The starting design is a helical minibinder of 71 residues that lays its second and third helices against a putative pre-16S rRNA nuclease from Betaproteobacteria.

Target: MLKPMALITPITAMAFDYGTRRVGVAVGNSVTKAGEPLKTIAAPNSDTLFKDIEQLLAEWQPNQLVVGHPTHPDGAPHEMTAKAIRFGNQLHGRFQLPVAWVDERYTSAVLEGDAQMRDNLDAHSATLILEQYFSELDTNLNTKAAD

Starting binder: MSIAEIYEKQYELLYEIADNPRYREAIKQLIKELKEVQKNPGLPERAAYLRRQAIKLIKLVQEEQKRIAAQ

Modelled complex:
């Protein structure tokens, strides 16, 4: 595809697979579109969780945050969806970084090889969330350029 | 290959592609970050991540350049 537009500004993004006990974390770059697992944060309470996240943000210096949200196929209310949205809002409010949410239904479709996750399942899931975000970025940029 | 040799090889390859019109900002930013972590490594995991990102970016740009040259 021809790119008559200006240069693409690289984004370093950090993605979170939010859970009430553990949060998976991944990092990646929008140009290479490859995410890498970082760690799973064991988070017994909110203060401990956000303190650990603050340390990661200081070290990795992302300019975009990404949070996955679970979605029920049948449309029923999902408690974890609301919690994931609240978590993303807390990230934005505490750290003043933009937050994007990714529908986790689309992340599960990328298991083409051996999908046997062994260790760091939450961090690996965060990698899938991040790669879905990068895929959505390409679609959005193409759509906006048509405007 | 030593860590220092890995950095020097990556700089050489990145500079060879640095004027690519699509990727020049990404290449410039990555060289800057690599030089920063080579000088002050900080967290070893981030330094290793940046070196892996360099490999991926170089391959990406070289593949694009091959595709254009085949036109």
């Amino acid at each position: 595809m021809l790119k008559p537009m200006a240069l693409i500004t690289p984004i370093t993004a950090m993605a979170f697979d939010y859970g009430t006990r553990r949060v998976g974390v991944a990092v990646g770059n929008s140009v290479t579109k490859a995410g890498e697992p970082l760690k799973t944060i064991a988070a017994p309470n909110s203060d401990t969780l956000f303190k650990d996240i603050e340390q990661l943000l200081a070290e990795w210096q992302p300019n975009q945050l990404v949070v996955g949200h679970p979605t029920h196929p049948d449309g029923a209310p999902h408690e974890m969806t609301a919690k994931a949205i609240r978590f993303g809002n807390q990230l934005h409010g505490r750290f003043q970084l933009p937050v994007a949410w990714v529908d986790e239904r689309y992340t599960s479709a990328v298991l083409e090889g051996d999908a046997q996750m062994r260790d760091n399942l939450d961090a690996h899931s965060a990698t899938l969330i991040l790669e879905q975000y990068f895929s959505e970025l390409d679609t959005n940029l193409n759509t906006k350029a048509a405007d | 290959m030593s860590i220092a040799e890995i950095y020097e090889k990556q700089y050489e390859l990145l500079y060879e592609i640095a004027d690519n019109p699509r990727y020049r900002e990404a290449i410039k930013q990555l060289i800057k970050e690599l030089k920063e972590v080579q000088k002050n490594p900080g967290l070893p995991e981030r330094a290793a991540y940046l070196r892996r990102q360099a490999i991926k970016l170089i391959k990406l740009v070289q593949e694009e350049q091959k595709r254009i040259a085949a036109q």

On binder helix 2, Tyr23 and Ala26 rest on target Val31, while Arg24 meets target Leu7 and Gln29 meets target Pro10. Binder Leu43, in a loop, and Arg46, on helix 3, lean on target Trp60. Binder Tyr49 lies across target Val27, Gly28, Glu36 and Trp60. Farther along, binder Gln53 hydrogen-bonds to target Thr32, and Arg52 and Lys56 form salt bridges with target Glu36.

Every structure and outcome here is a prediction, with no experimental measurement behind it.

## Design 1: Arg46His

Histidine replaces the helix 3 arginine that leans on target Trp60. If I had to sum up the prediction in a word, it'd be worse. His46 still reaches the tryptophan, but binder Leu43 lets go of it and Tyr49 loses target Gly28, so the longer arginine may help seat its neighbours. Arg46 stays.

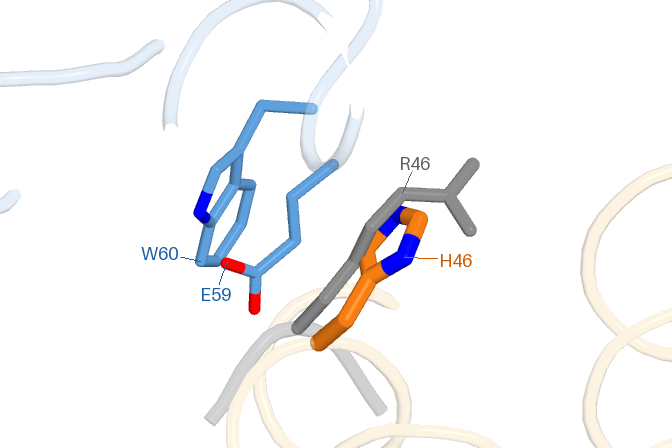
Arg46His beside target Glu59 and Trp60, with the old side chain gray, the new one orange and target residues blue. Throughout, dashed lines are the polar contacts of just the one model drawn; some don't hold up in repeat predictions, and the text doesn't count them.

## Design 2: Glu25Gln, Ala26Tyr

On helix 2, Glu25 only grazes target Ile8 and Pro10, and Ala26 touches target Val31. With these changes, predicted binding improves. Gln25 settles against target Leu7 and Pro10, while Tyr26 spans target Pro10, Asn29 and Val31. The ring plausibly fills space between two target loops, though either change could be responsible. Both carry forward.

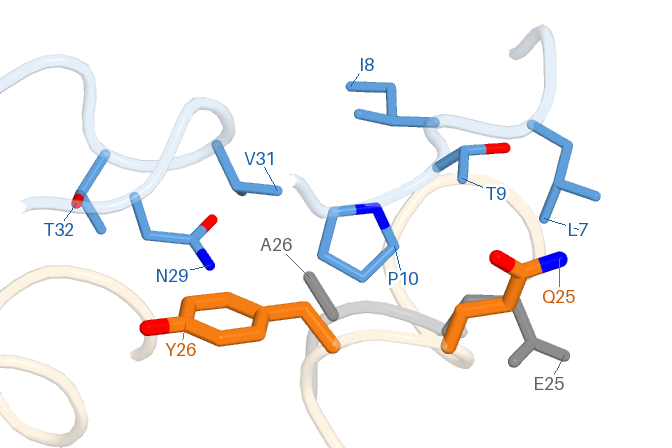
Ala26Tyr and Glu25Gln among target Leu7, Pro10, Asn29 and Val31.

## Design 3: Tyr26Val, Glu45Lys, Leu60Arg

Tyr26 bridges those loops; on helix 3, Glu45 brushes target Trp60 and Leu60 covers target Val31. Flag on this trio: a large predicted affinity loss. No reliable bound arrangement emerges. Shrinking the ring and putting a charge beside the target valine could both spoil nonpolar packing.

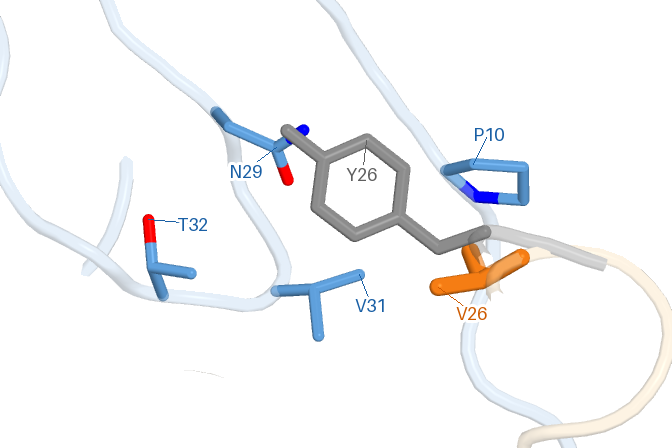
Tyr26Val with target Pro10, Asn29, Val31 and Thr32.

## Design 4: Glu45Gln

Glu45, at the fringe of target Trp60, now changes alone. According to the prediction, this makes the binder better at holding the target. Gln45 lies against the tryptophan and hydrogen-bonds to the backbone of target Leu38. An amide can donate a hydrogen bond and is cheaper to bury than a carboxylate, which probably explains the gain. Gln45 joins the best design so far.

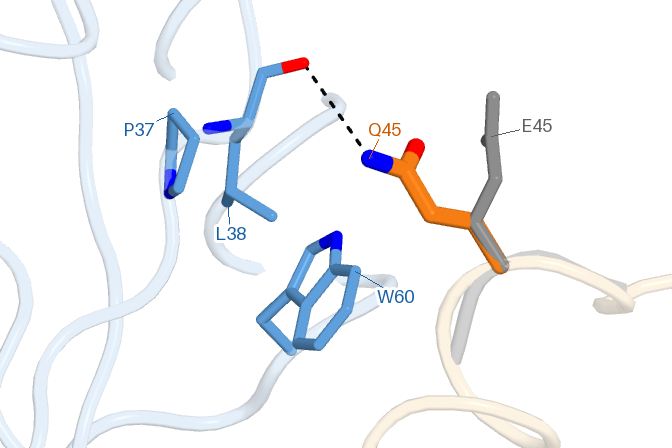
Glu45Gln near target Pro37, Leu38 and Trp60.

## Design 5: Arg22Phe, Tyr26Asn, Arg46Tyr

Arg22, in the loop before helix 2, touches target Met5 and Ile8 and shares a backbone-to-backbone hydrogen bond with the latter. Tyr26 spans the target loops, and Arg46 contacts target Trp60 and the Glu59 backbone. The binder bearing these changes is predicted to fall far short of the best design so far. It cannot be placed with confidence, perhaps because three footholds are disturbed at once.

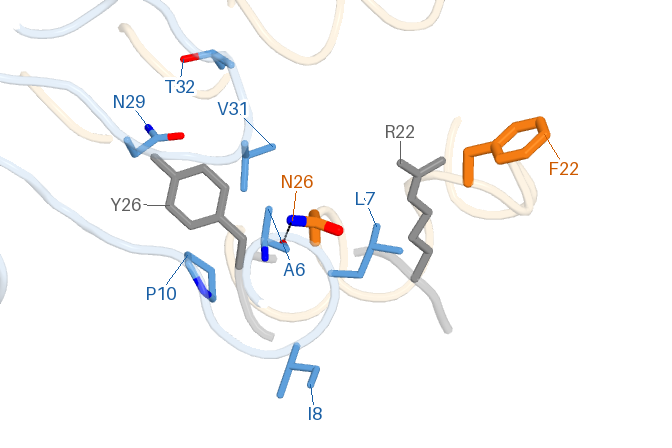
Tyr26Asn and Arg22Phe with target Ile8, Pro10, Asn29 and Val31.

## Design 6: Arg22Glu

This reverses the charge beside target Met5 and Ile8. For this binder, Arg22Glu is predicted to hinder binding severely. Glu22 touches target Ile8 and Val31 but lacks the backbone bond, while binder Tyr23 loses target Ile8 and Gln25 loses target Leu7. The loop seems to slip out of register.

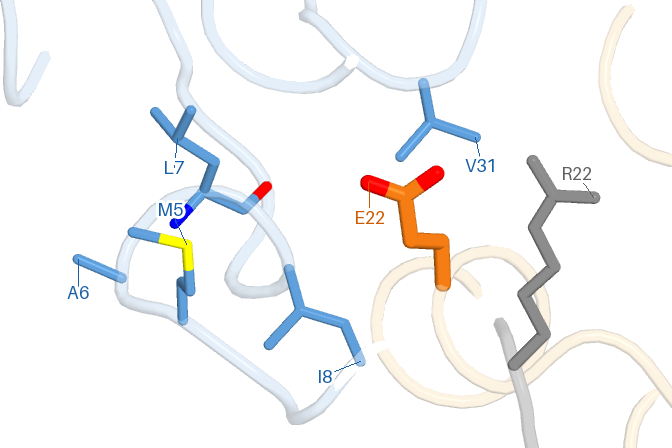
Arg22Glu beside target Met5, Ile8 and Val31.

## Design 7: Tyr26Phe, Glu36Tyr, Arg52Glu

Tyr26 sits on target Pro10, Asn29 and Val31. The binder's own Glu36, on helix 2, has no lasting contact, while Arg52 pairs with the target's Glu36. Summed up briefly, the prediction is much worse. Phe26 keeps the tyrosine's partners, but Glu52 loses the salt bridge and leaves the interface. I suspect repulsion between acids, although that change is not tested alone.

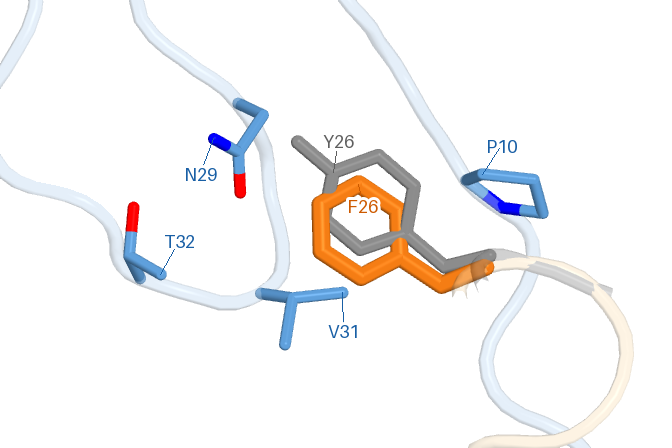
Tyr26Phe with target Pro10, Asn29, Val31 and Thr32.

## Design 8: Tyr26His, Gln53Thr

The loop-spanning tyrosine changes along with Gln53, which hydrogen-bonds to target Thr32. With this pair, modelled binding weakens sharply. His26 no longer reaches target Asn29, and Thr53 trades target Thr32 for Asn29 and Val31. Binder Arg22 also loses its backbone bond, suggesting that the shorter side chains shift how the binder sits.

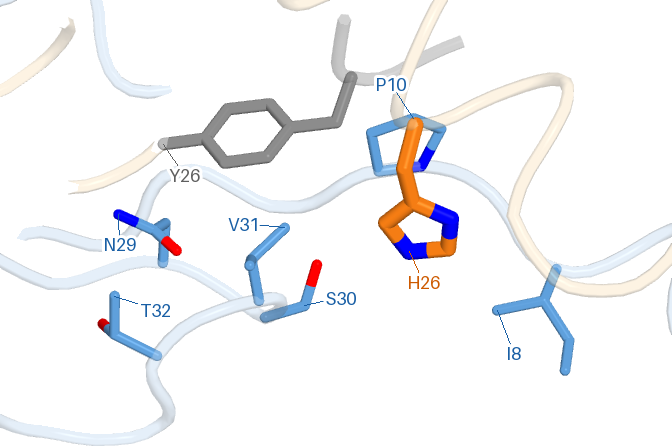
Tyr26His among target Ile8, Pro10, Asn29 and Val31.

## Design 9: Arg22Lys, Tyr23Asp, Arg24Thr

Between them, these consecutive residues hold target Met5, Leu7, Ile8 and Val31. Flag on this set: a steep drop in computed affinity. The binder finds no convincing position. Lysine preserves the charge at 22, but aspartate is probably a poor substitute for a ring lying on target Ile8 and Val31.

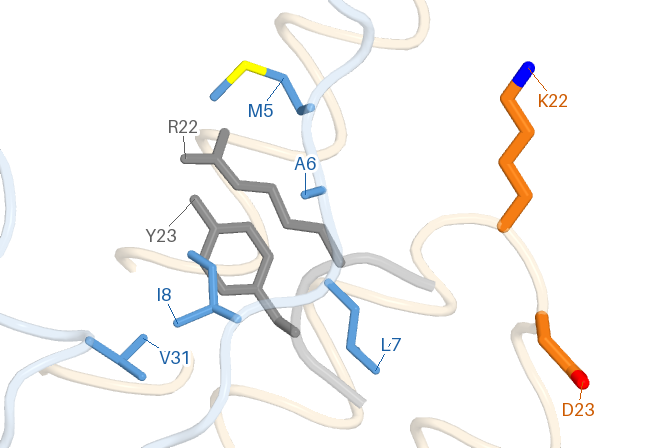
Arg22Lys and Tyr23Asp, laid onto the earlier design's pose, near target Met5, Leu7, Ile8 and Val31.

## Design 10: Gln25Asn

The amide against target Leu7 and Pro10 becomes one carbon shorter. According to the prediction, the binder is about as good as before at holding the target. Asn25 keeps both partners, so exact reach seems to matter little here. Gln25 stays.

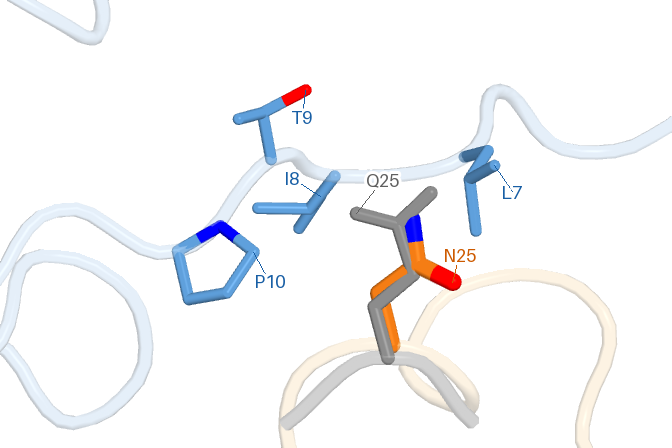
Gln25Asn beside target Leu7 through Pro10.

## Design 11: Arg22Thr, Arg24Pro

Arg22 pairs with the backbone of target Ile8, and Arg24 rests on target Leu7. The binder bearing these changes badly underperforms the best design so far in the prediction. Its placement is uncertain. Branched threonine and rigid proline both restrict the backbone and may distort the entry to helix 2.

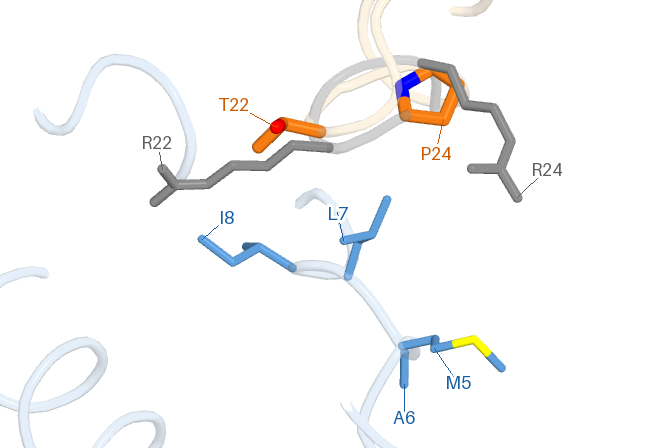
Arg22Thr and Arg24Pro along target Met5 through Ile8.

## Design 12: Tyr26Met

Only the ring on target Pro10, Asn29 and Val31 is replaced. For this binder, Tyr26Met is expected to hinder binding greatly. No dependable complex forms in the model. Hydrophobicity alone is apparently insufficient, and the site may need tyrosine's broad, rigid shape.

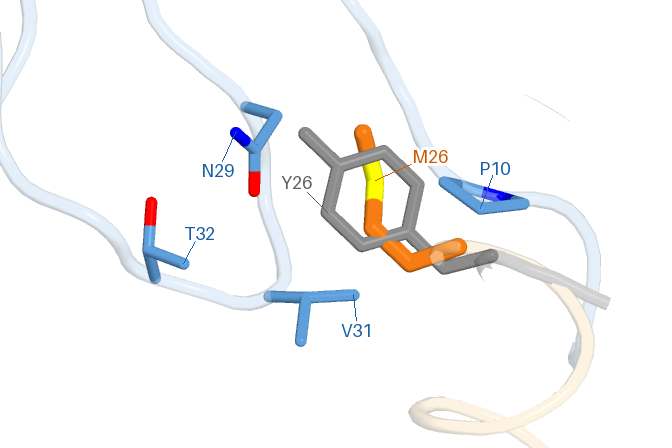
Tyr26Met with target Pro10, Asn29, Val31 and Thr32.

## Design 13: Gln25Ile, Glu36Thr, Glu64Asn

Gln25 touches target Leu7 and Pro10, whereas binder Glu36 and Glu64, on helices 2 and 3, have no stable partners on the target. In a word, the prediction is better. Ile25 keeps the same neighbours, and binder Thr36 and Asn64 stay clear. Binder Arg22 gains a hydrogen bond to the target Ala6 backbone, and Arg46 moves its bond from the backbone of target Glu59 to that of Trp60. Isoleucine plausibly suits its nonpolar patch, but removing two negative charges may also contribute. All three carry forward.

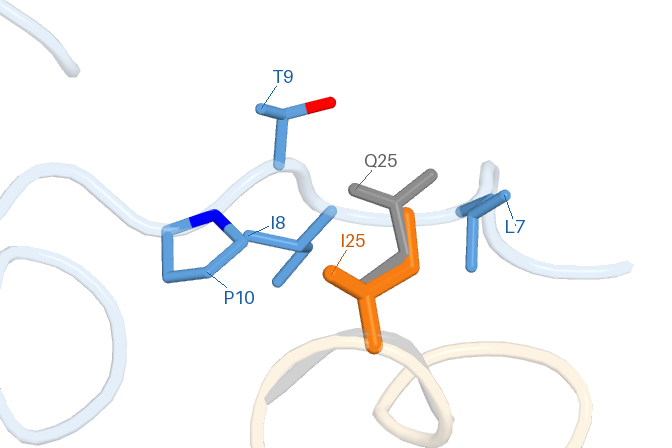
Gln25Ile beside target Leu7 through Pro10.

## Design 14: Arg22Val

Arg22 now bonds to the backbone at target Ala6 and Ile8. With valine there, predicted binding weakens greatly. Val22 touches target Ile8 and Pro10 but makes neither bond, and binder Arg24 and Ile25 both lose target Leu7. Nonpolar contact apparently cannot replace the backbone pairing.

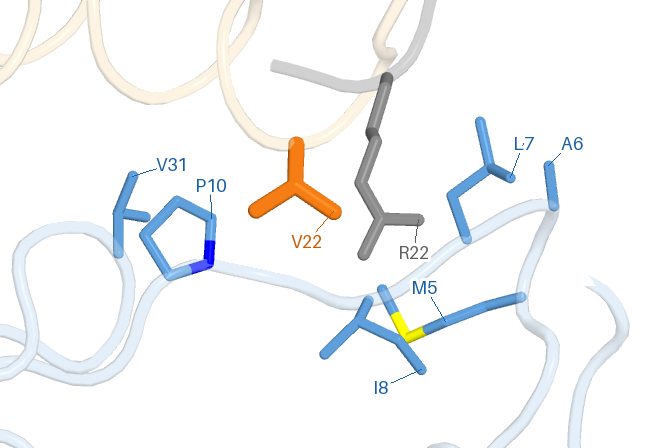
Arg22Val among target Ala6, Leu7, Ile8 and Pro10.

## Design 15: Arg22Tyr, Leu60Ile

The arginine holding target Ala6 and Ile8 changes together with the leucine on target Val31. Flag on this pair: probably no real change in predicted affinity. Tyr22 gives up the bond to target Ala6 but rests on Met5 and keeps the backbone pairing with Ile8, while binder Ile60 moves to target Thr32. That pairing may matter more than arginine's charge. Neither change is kept.

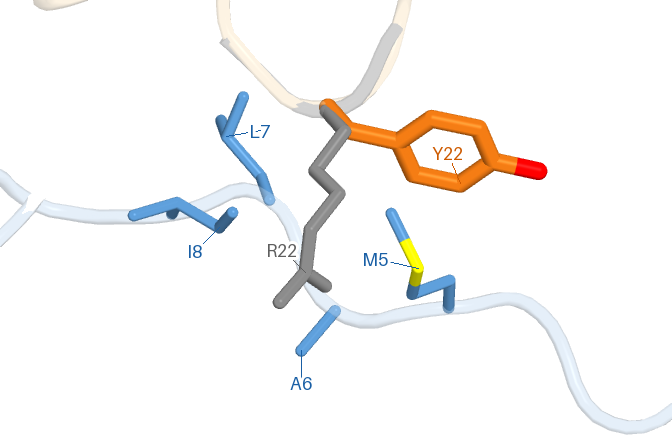
Arg22Tyr along target Met5 through Ile8.

## Design 16: Pro21Ala, Gln53Asn, Leu57Tyr

Loop residue Pro21 skims target Leu7. On helix 3, Gln53 bonds to target Thr32, and Leu57 just reaches target Val31 and Thr32. According to the prediction, these changes make the binder far worse at holding the target. There is no trustworthy pose to explain why, though a looser loop, a shortened amide or a crowding ring could each contribute.

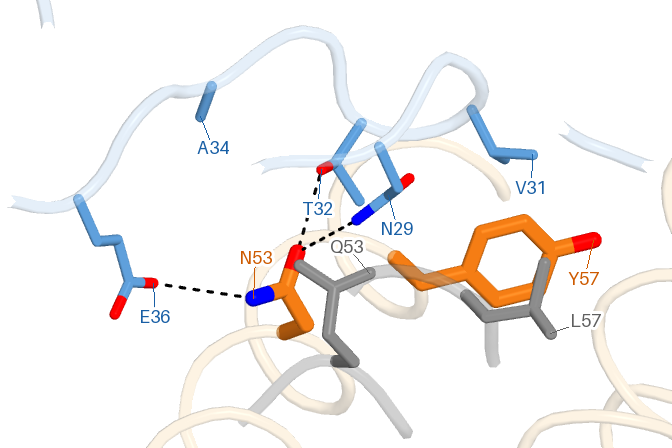
Gln53Asn and Leu57Tyr near target Asn29, Val31, Thr32 and Glu36.

## Design 17: Arg22Phe, Arg24Trp, Tyr26Ser

The two arginines hold target Ala6 through Ile8, and Tyr26 bridges the target loops. The binder bearing this trio is predicted to trail the best design so far by a wide margin. Phe22 only grazes target Met5 and Ala6, Trp24 shifts to target Ala6, and Ser26 retains just target Val31. Losing both the backbone pairing and the bridge is the likely cost.

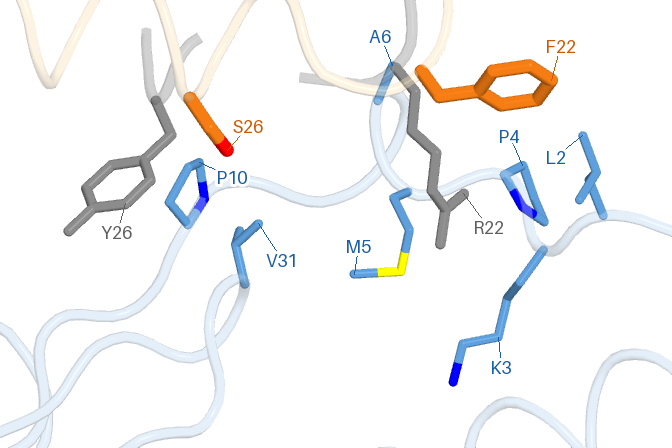
Arg22Phe and Tyr26Ser with target Met5, Ala6, Pro10 and Val31.

## Design 18: Arg22Tyr, Ile25Glu, Leu57Val

Arg22 bonds to target Ala6 and Ile8, Ile25 covers target Leu7 and Pro10, and Leu57 brushes target Val31 and Thr32. For this binder, the combination strongly hinders predicted binding. Glu25 loses target Leu7, Tyr22 this time lacks the backbone pairing, and Val57 remains peripheral. Since design 15 tolerates Tyr22, I suspect the charge on a nonpolar patch, though it is not tested alone.

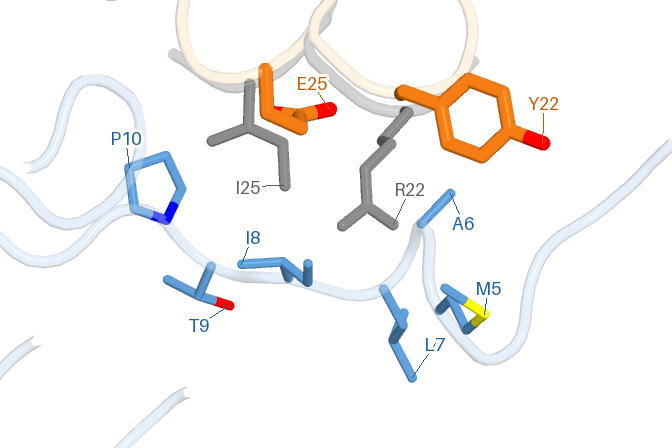
Arg22Tyr and Ile25Glu along target Met5 through Pro10.

## What the target wants

The best design overall is design 13, predicted to bind far better than the start. Relative to that start, it carries Glu25Ile, Ala26Tyr, Glu36Thr, Glu45Gln and Glu64Asn, and its interface is modelled with confidence.

Final binder: MSIAEIYEKQYELLYEIADNPRYRIYIKQLIKELKTVQKNPGLPQRAAYLRRQAIKLIKLVQENQKRIAAQ

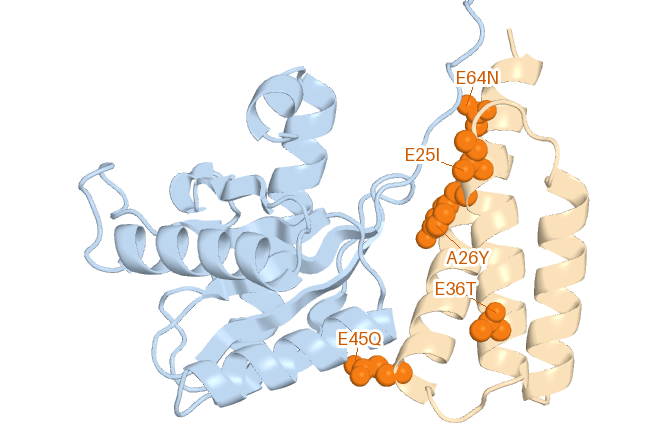
The whole final complex, with the target pale blue, the binder pale orange and side chains that differ from the start as orange spheres.

Around helix 2, the predictions favor a residue at binder position 22 that preserves backbone pairing with target Ile8: arginine, or in one setting tyrosine. They favor an uncharged side chain at 25 against target Leu7 and Pro10, with isoleucine in the best combination, and tyrosine at 26 across target Pro10, Asn29 and Val31. Binder Tyr23 and Arg24 complete this patch.

On helix 3, they favor a neutral amide at 45 and arginine at 46 beside target Trp60. The best design also retains Tyr49 across the target's strands, Gln53 on target Thr32, Leu60 on target Val31, and positive Arg52 and Lys56 facing target Glu36, though none of these is varied alone.

The clearest things to avoid, on these predictions, are glutamate or valine at binder position 22, methionine at 26 and, less severely, histidine at 46. Acids at 23, 25 or 52 and other replacements for Tyr26 also look unfavorable, but that evidence comes only from combined changes.